# Side-chain replacements in a minibinder against a Sistotremastrum DRBM domain-containing protein

A surface that mixes opposite charges, small nonpolar groups and exposed backbone poses a difficult problem: a binder must cover the nonpolar parts while compensating polar groups for the water they lose. The site on this target, a DRBM domain-containing protein from Sistotremastrum, was such a surface.

Target sequence: MDRLKTAIKEYTFSTSRNYLDQVNELAQQKQIDLTWGESRNGPNHDVVWQAWPIVAGKAYPDYNRAGKNIQEAKRNSAQEMISIQGTETK

Starting minibinder: SNLLKKELKKKQKEQIEQAEEIGEDLMQEALKFLNKLPSQAKQILRKQIQEELSKYYQEVEKQVEQEKVDLEKEKKEIEKKINSLIEKAKAQ

In silico complex, binder last:
């Protein structure tokens, strides 16, 4: 996780692009193995999705965030990773 | 005692973080090789390596927890010995 945290801290994120896409691209550029854990909870009519980062096979549930669908959950998780690093988006 | 517990937790956290760093280093080296493979083969091997690393992290976490249990047992034994020495001194 430390290499990804450093990369996020040093990177200037664009507010005009999806932060999830930017985090995935940054990890790829830095040769960091980043994938996303996924969980689907609740009844079919009220489903809550959860997502969290997985770095080199290690899950980091501190960044677990929920969403109405899996893409929203991943975006919220990625935003939390950016926010915790103290990185400003501007 | 509270200070000792705090230092023990710090050591255990460092052991887990060290295992994570080893796993990230191993995966980073593996990616150099995997990136030369066809996409389907890369994805299969990447997933297999991720699963083996996950097992490694779980094993380290189990070892750290077992060390915590063992240290608590050792603490209780030392406390018992110290109390015995004190009772001996009171009898003299």
């Amino acid at each position: 996780m430390d290499r990804l945290k450093t990369a996020i801290k040093e990177y200037t994120f664009s507010t005009s692009r999806n932060y999830l896409d930017q985090v995935n691209e940054l990890a790829q550029q830095k040769q960091i193995d980043l994938t996303w854990g996924e969980s689907r909870n609740g009844p079919n009519h009220d489903v809550v999705w959860q997502a969290w980062p997985i770095v080199a096979g290690k899950a980091y549930p501190d960044y677990n965030r929920a969403g109405k669908n899996i893409q929203e959950a991943k975006r919220n998780s990625a935003q939390e990773m950016i926010s915790i690093q103290g990185t400003e988006t501007k | 005692s509270n200070l000792l517990k705090k230092e023990l937790k710090k050591k255990q956290k460092e052991q887990i973080e060290q295992a994570e760093e080893i796993g990230e280093d191993l995966m980073q080296e593996a990616l150099k090789f995997l990136n030369k493979l066809p996409s389907q083969a890369k994805q299969i091997l990447r997933k297999q390596i991720q699963e083996e690393l996950s097992k490694y992290y779980q094993e380290v976490e189990k070892q750290v927890e077992q060390e915590k249990v063992d240290l608590e047992k050792e603490k209780k034994e030392i406390e018992k010995k110290i109390n015995s020495l004190i009772e001996k001194a009171k009898a003299q």

All structures and outcomes described here were predicted by computation, and none was measured. Each design was compared with the baseline, the best design up to that point. Target residues are identified as such, and all others belong to the binder.

## Helix 1 and the target's charged and loop residues

The paired replacement Q28M/L31M was predicted to leave the stability of the complex essentially unchanged. Met28 lay against target Arg3 where glutamine had formed a hydrogen bond, while Met31 lost leucine's contact with target Asp33. Arg46 also lost its hydrogen bond to the backbone of target Leu34.

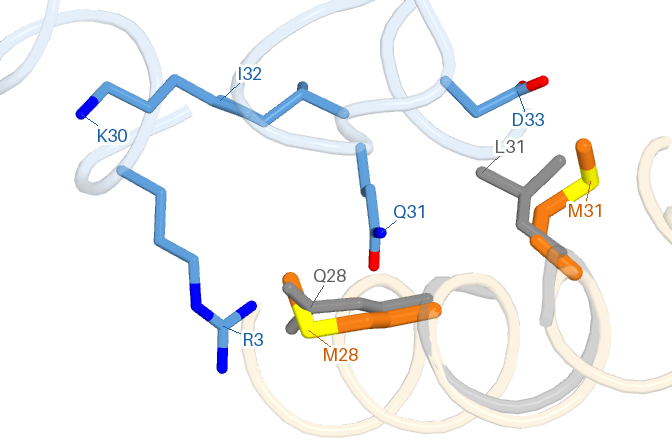
Q28M/L31M near target Arg3, Gln31 and Asp33, with old side chains gray, new ones orange and target residues blue. Throughout, dashed lines are the polar contacts of just the one model drawn; the description keeps to bonds found in a majority of the models.

E20L/E24L was predicted to destabilize the complex severely. Glu20 had touched target Lys58 and hydrogen-bonded to target Tyr60, while Glu24 had bonded to the backbone of target Met1 and rested on target Val55 and Ala56. The variant could not be placed reliably. Leucine cannot form those hydrogen bonds, a plausible cause, although the two replacements were not separated.

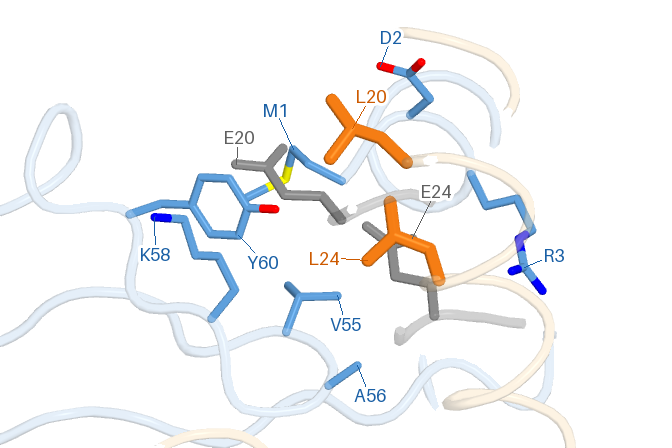
E20L/E24L overlaid on the baseline pose, with target Met1, Val55, Ala56, Lys58 and Tyr60.

On its own, L31M made no appreciable difference to predicted stability. The flexible methionine only grazed target Asp33, and Arg46 again lost its bond to the backbone of target Leu34.

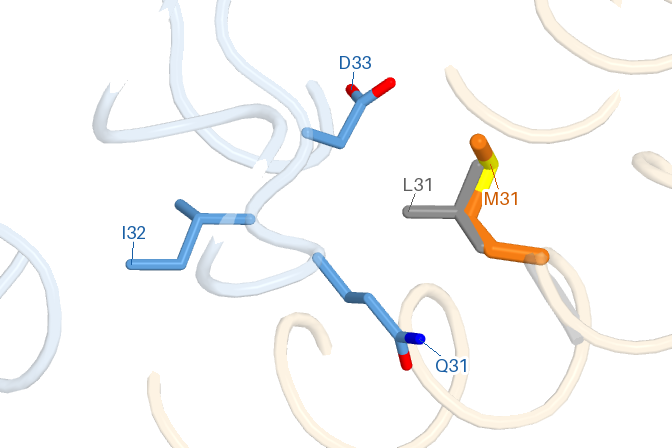
L31M beside target Gln31, Ile32 and Asp33.

## Around target Asp33 and Met1

In helix 2, R46H had a strongly destabilizing predicted effect. Arg46 had formed a salt bridge with target Asp33 in addition to its backbone hydrogen bond. Histidine is shorter and mostly neutral, and may have been unable to replace these links in this sequence, for which no dependable binding arrangement emerged.

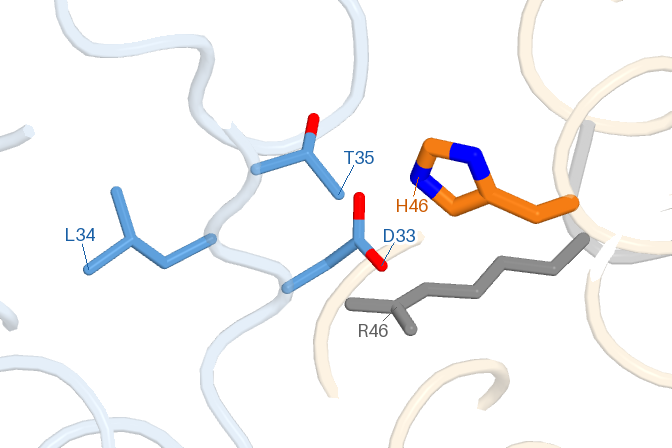
R46H overlaid on the baseline pose, with target Asp33, Leu34 and Thr35.

The helix 1 replacement E24V was predicted to destabilize the complex, and the binder's placement became uncertain. Valine retains nonpolar surface but cannot accept glutamate's hydrogen bond from the backbone of target Met1, which probably contributed.

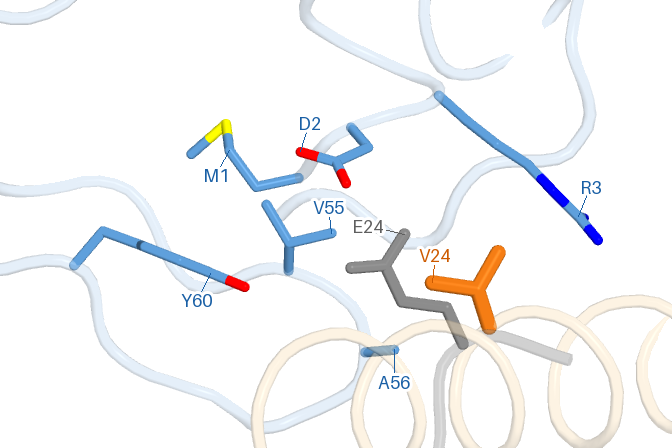
E24V near target Met1, Val55 and Ala56.

L31M/A41P was predicted to stabilize the complex and became the baseline. Met31 now lay against target Gln31 as well as target Asp33, whereas position 41, in helix 2, had no persistent target contact as either alanine or proline. Since L31M alone had been neutral, the gain appeared to require Pro41, by itself or together with Met31. Proline may have acted by restricting the local backbone.

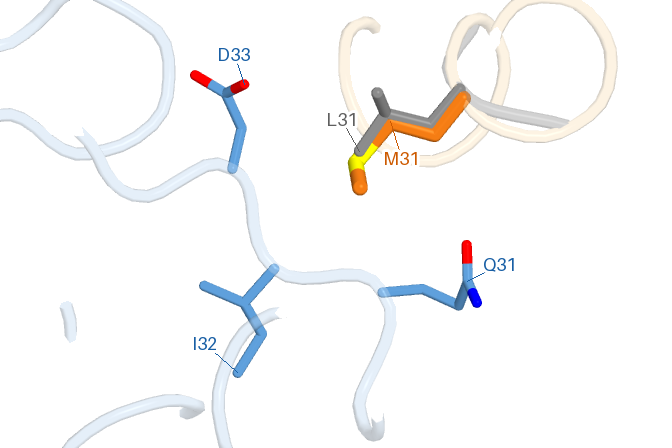
L31M with target Gln31, Ile32 and Asp33.

## Facing target Arg3 and the Ala56 loop

With E24Y, the modelled complex was destabilized. Tyr24 kept the bond to the backbone of target Met1 and the contacts with target Val55 and Ala56, and added a hydrogen bond to target Tyr60. However, the salt bridge that Glu24 made with target Arg3 in this baseline gave way to simple packing, and Leu53 lost contact with target Ala56. The lost charge or added bulk may have outweighed the new bond.

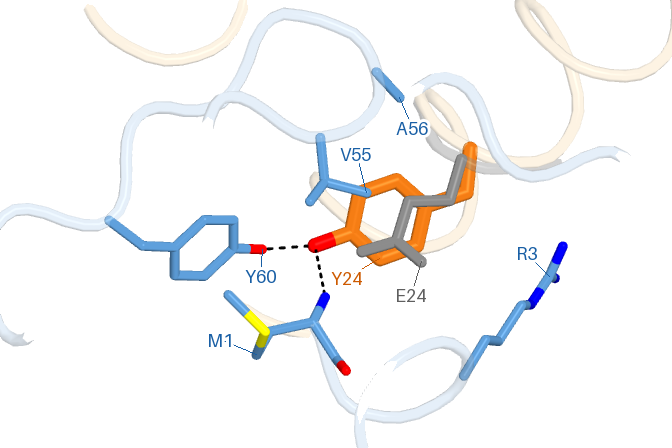
E24Y among target Met1, Arg3, Val55, Ala56 and Tyr60.

For G23W/M31N, the prediction was a large destabilization, with no well-defined complex. Gly23 had sat just within reach of target Ala56, so tryptophan may have crowded that loop. Asparagine may also have been too short to preserve the contacts of Met31 with target Gln31 and Asp33. Either replacement could have been responsible.

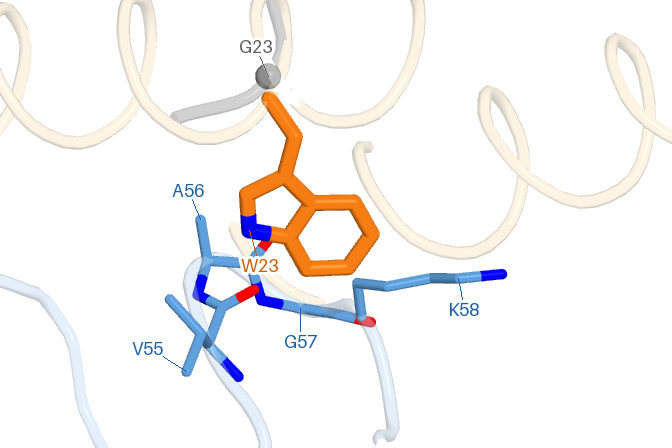
G23W overlaid on the baseline pose, with target Val55, Ala56, Gly57 and Lys58.

Q28M neither stabilized nor destabilized the predicted complex appreciably, and Gln28 was retained. A hydrogen bond to target Arg3 was again exchanged for packing, suggesting that arginine, with its polar tip and hydrocarbon stem, accommodated either partner.

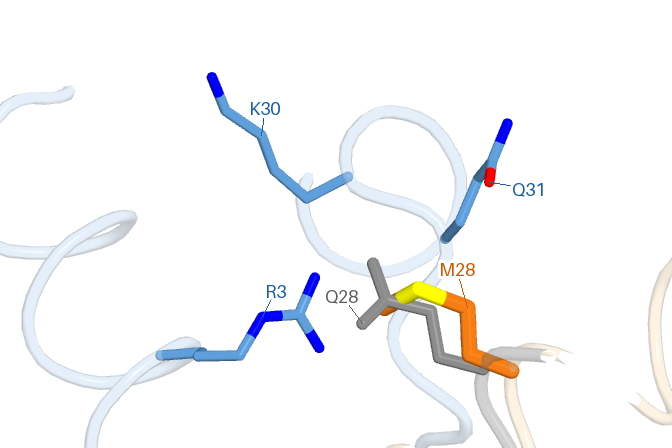
Q28M beside target Arg3, Lys30 and Gln31.

Y57V, in helix 2, was predicted to destabilize the complex greatly. Tyr57 had hydrogen-bonded to the backbone of target Ala56 and covered target Gly57 and Lys58, whereas the valine design had no reliable placement. A flat ring tipped with a hydroxyl probably suited this exposed backbone, and valine offers neither feature.

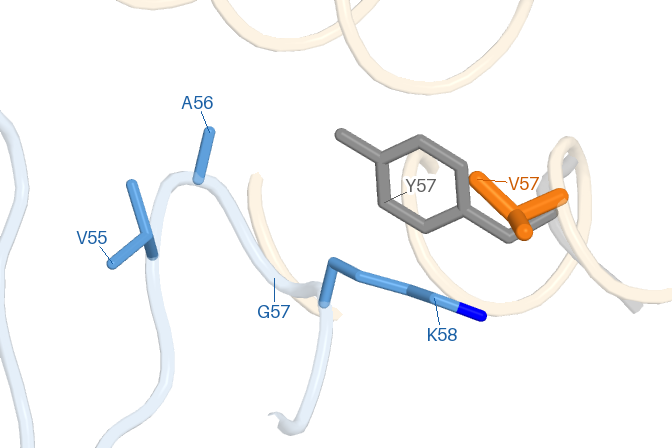
Y57V overlaid on the baseline pose, with target Ala56, Gly57 and Lys58.

After D25N, in helix 1, predicted stability stayed about level, and the baseline was kept. The salt bridge to target Arg3 became a hydrogen bond, implying that a neutral polar group sufficed here.

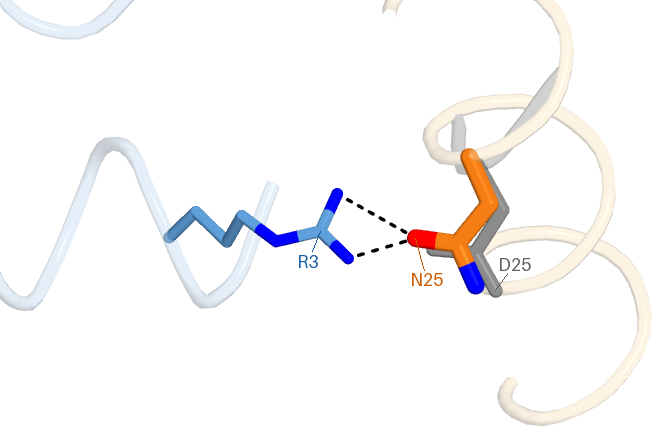
D25N beside target Arg3.

## Along helix 2

Q66N had little effect on the computed stability and was not carried forward. Neither amide made a lasting contact with the target, consistent with tolerance of the shorter side chain.

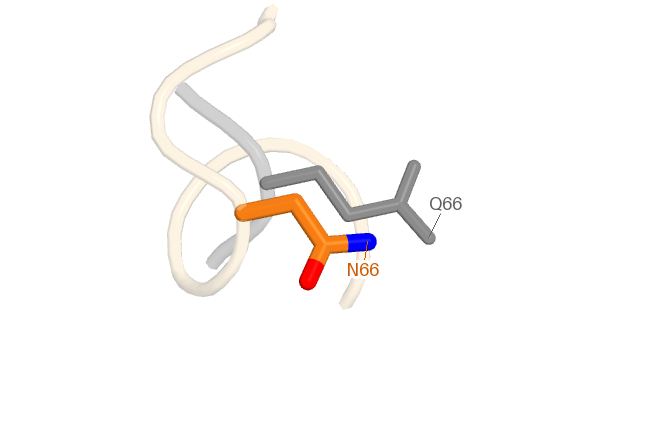
Q66N, with no target residue close enough to be drawn.

R46H, applied to the L31M/A41P baseline, was predicted to stabilize the complex and was adopted. His46 hydrogen-bonded to target Asp33 and rested against it, replacing arginine's salt bridge and backbone bond. Gln28 gained contact with target Gln31 as Met31 lost it, Gln50 lost its hydrogen bond to target Asp33, and Leu53 left target Ala56. These exchanges did not clearly explain the gain. The same replacement had been strongly unfavorable in the starting design, so its effect evidently depended on Met31, Pro41 or both.

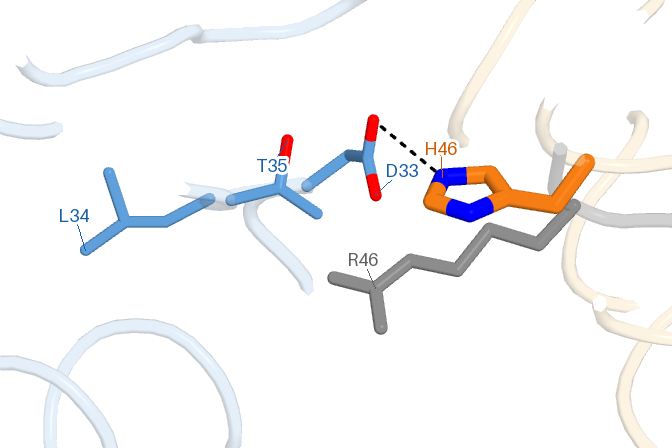
R46H with target Asp33, Leu34 and Thr35.

## Around target Lys58 and the amino terminus

E20K/Q28E sharply destabilized the modelled complex, leaving the binder's position unresolved. In the baseline, Glu20 formed a salt bridge with target Lys58 and a hydrogen bond with target Tyr60, while Gln28 bonded to target Arg3 and Gln31. Repulsion between Lys20 and target Lys58 was a plausible cause, but neither replacement was tested alone.

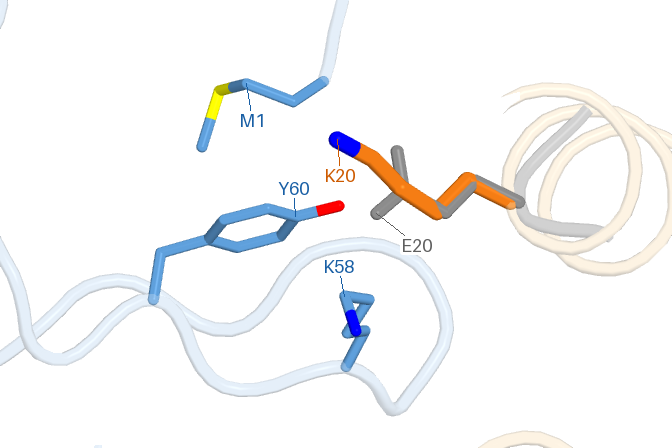
E20K overlaid on the baseline pose, with target Met1, Lys58 and Tyr60.

The helix 2 replacement E61D was predicted to destabilize the complex by a wide margin. Glu61 had formed a salt bridge with target Lys58, which aspartate, one methylene shorter, scarcely reached. The binder shifted, and Glu24, Gln28 and Met31 lost their packing against target Val55, Gln31 and Asp33, respectively. Reach therefore seemed to matter even with the charge preserved.

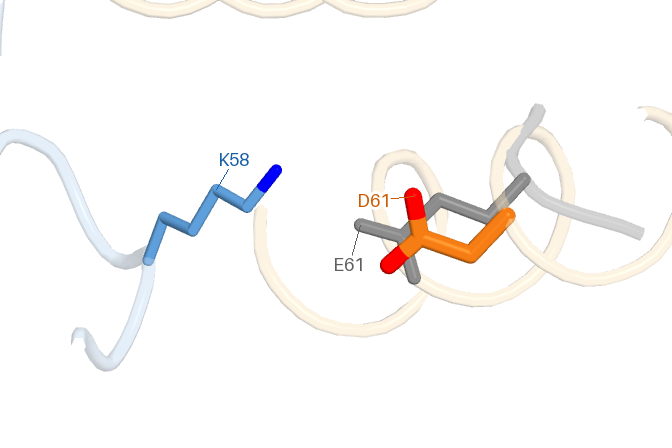
E61D beside target Lys58.

For E24T, the predicted effect was destabilizing. Thr24 touched target Arg3 but lacked glutamate's bond to the backbone of target Met1 and its contacts with target Val55 and Ala56. Gln28 also stopped packing against target Gln31. Together with valine and tyrosine, threonine suggested that this position favored glutamate's combination of length, slenderness and charge.

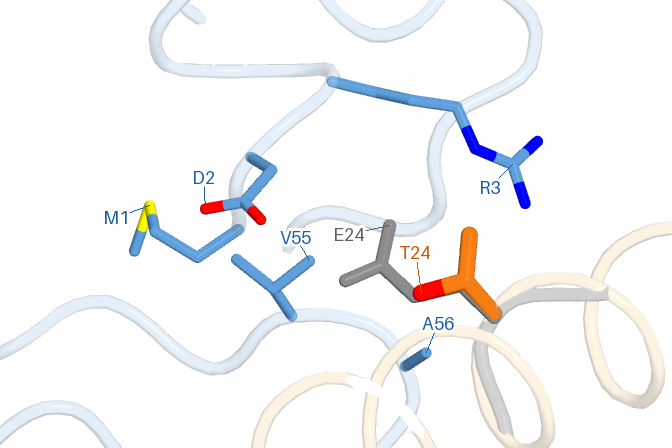
E24T near target Met1, Arg3, Val55 and Ala56.

## The whole interface

The best design carried L31M/A41P/R46H and was predicted to form a far more stable complex than the starting minibinder.

Final sequence: SNLLKKELKKKQKEQIEQAEEIGEDLMQEAMKFLNKLPSQPKQILHKQIQEELSKYYQEVEKQVEQEKVDLEKEKKEIEKKINSLIEKAKAQ

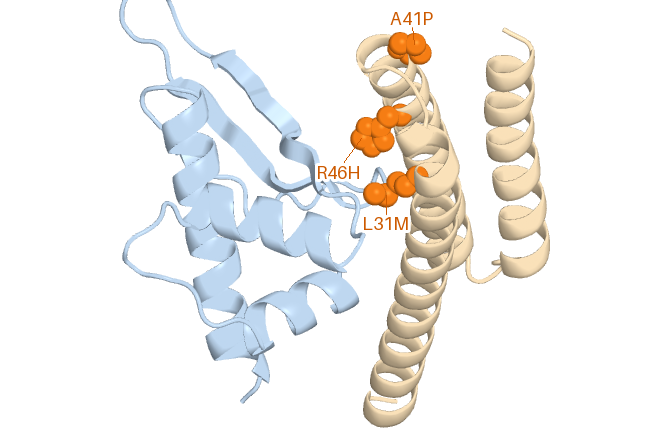
The final complex, with the target pale blue, the binder pale orange and the L31M/A41P/R46H side chains as orange spheres.

The predictions favored a binder that met the target's loops with long side chains bearing polar tips: tyrosine at 57 across target Ala56 to Lys58, glutamate at 61 reaching target Lys58, and glutamate at 24 linking target Met1 with target Val55 and Ala56. Glu20 probably belonged to this group, although it was changed only in pairs. At target Asp33, they favored histidine at 46 when Met31 and Pro41 were present, and arginine in the starting sequence. Met27 and Gln50 also contacted the target but were never varied.

The partners of target Arg3 were more permissive, with aspartate or asparagine tolerated at 25 and glutamine or methionine at 28. The predictions argued against shortening residues 57 or 61 and against valine, threonine or tyrosine at 24. Less directly, they also discouraged leucine or lysine at 20, and a bulky residue at 23 combined with a short polar one at 31.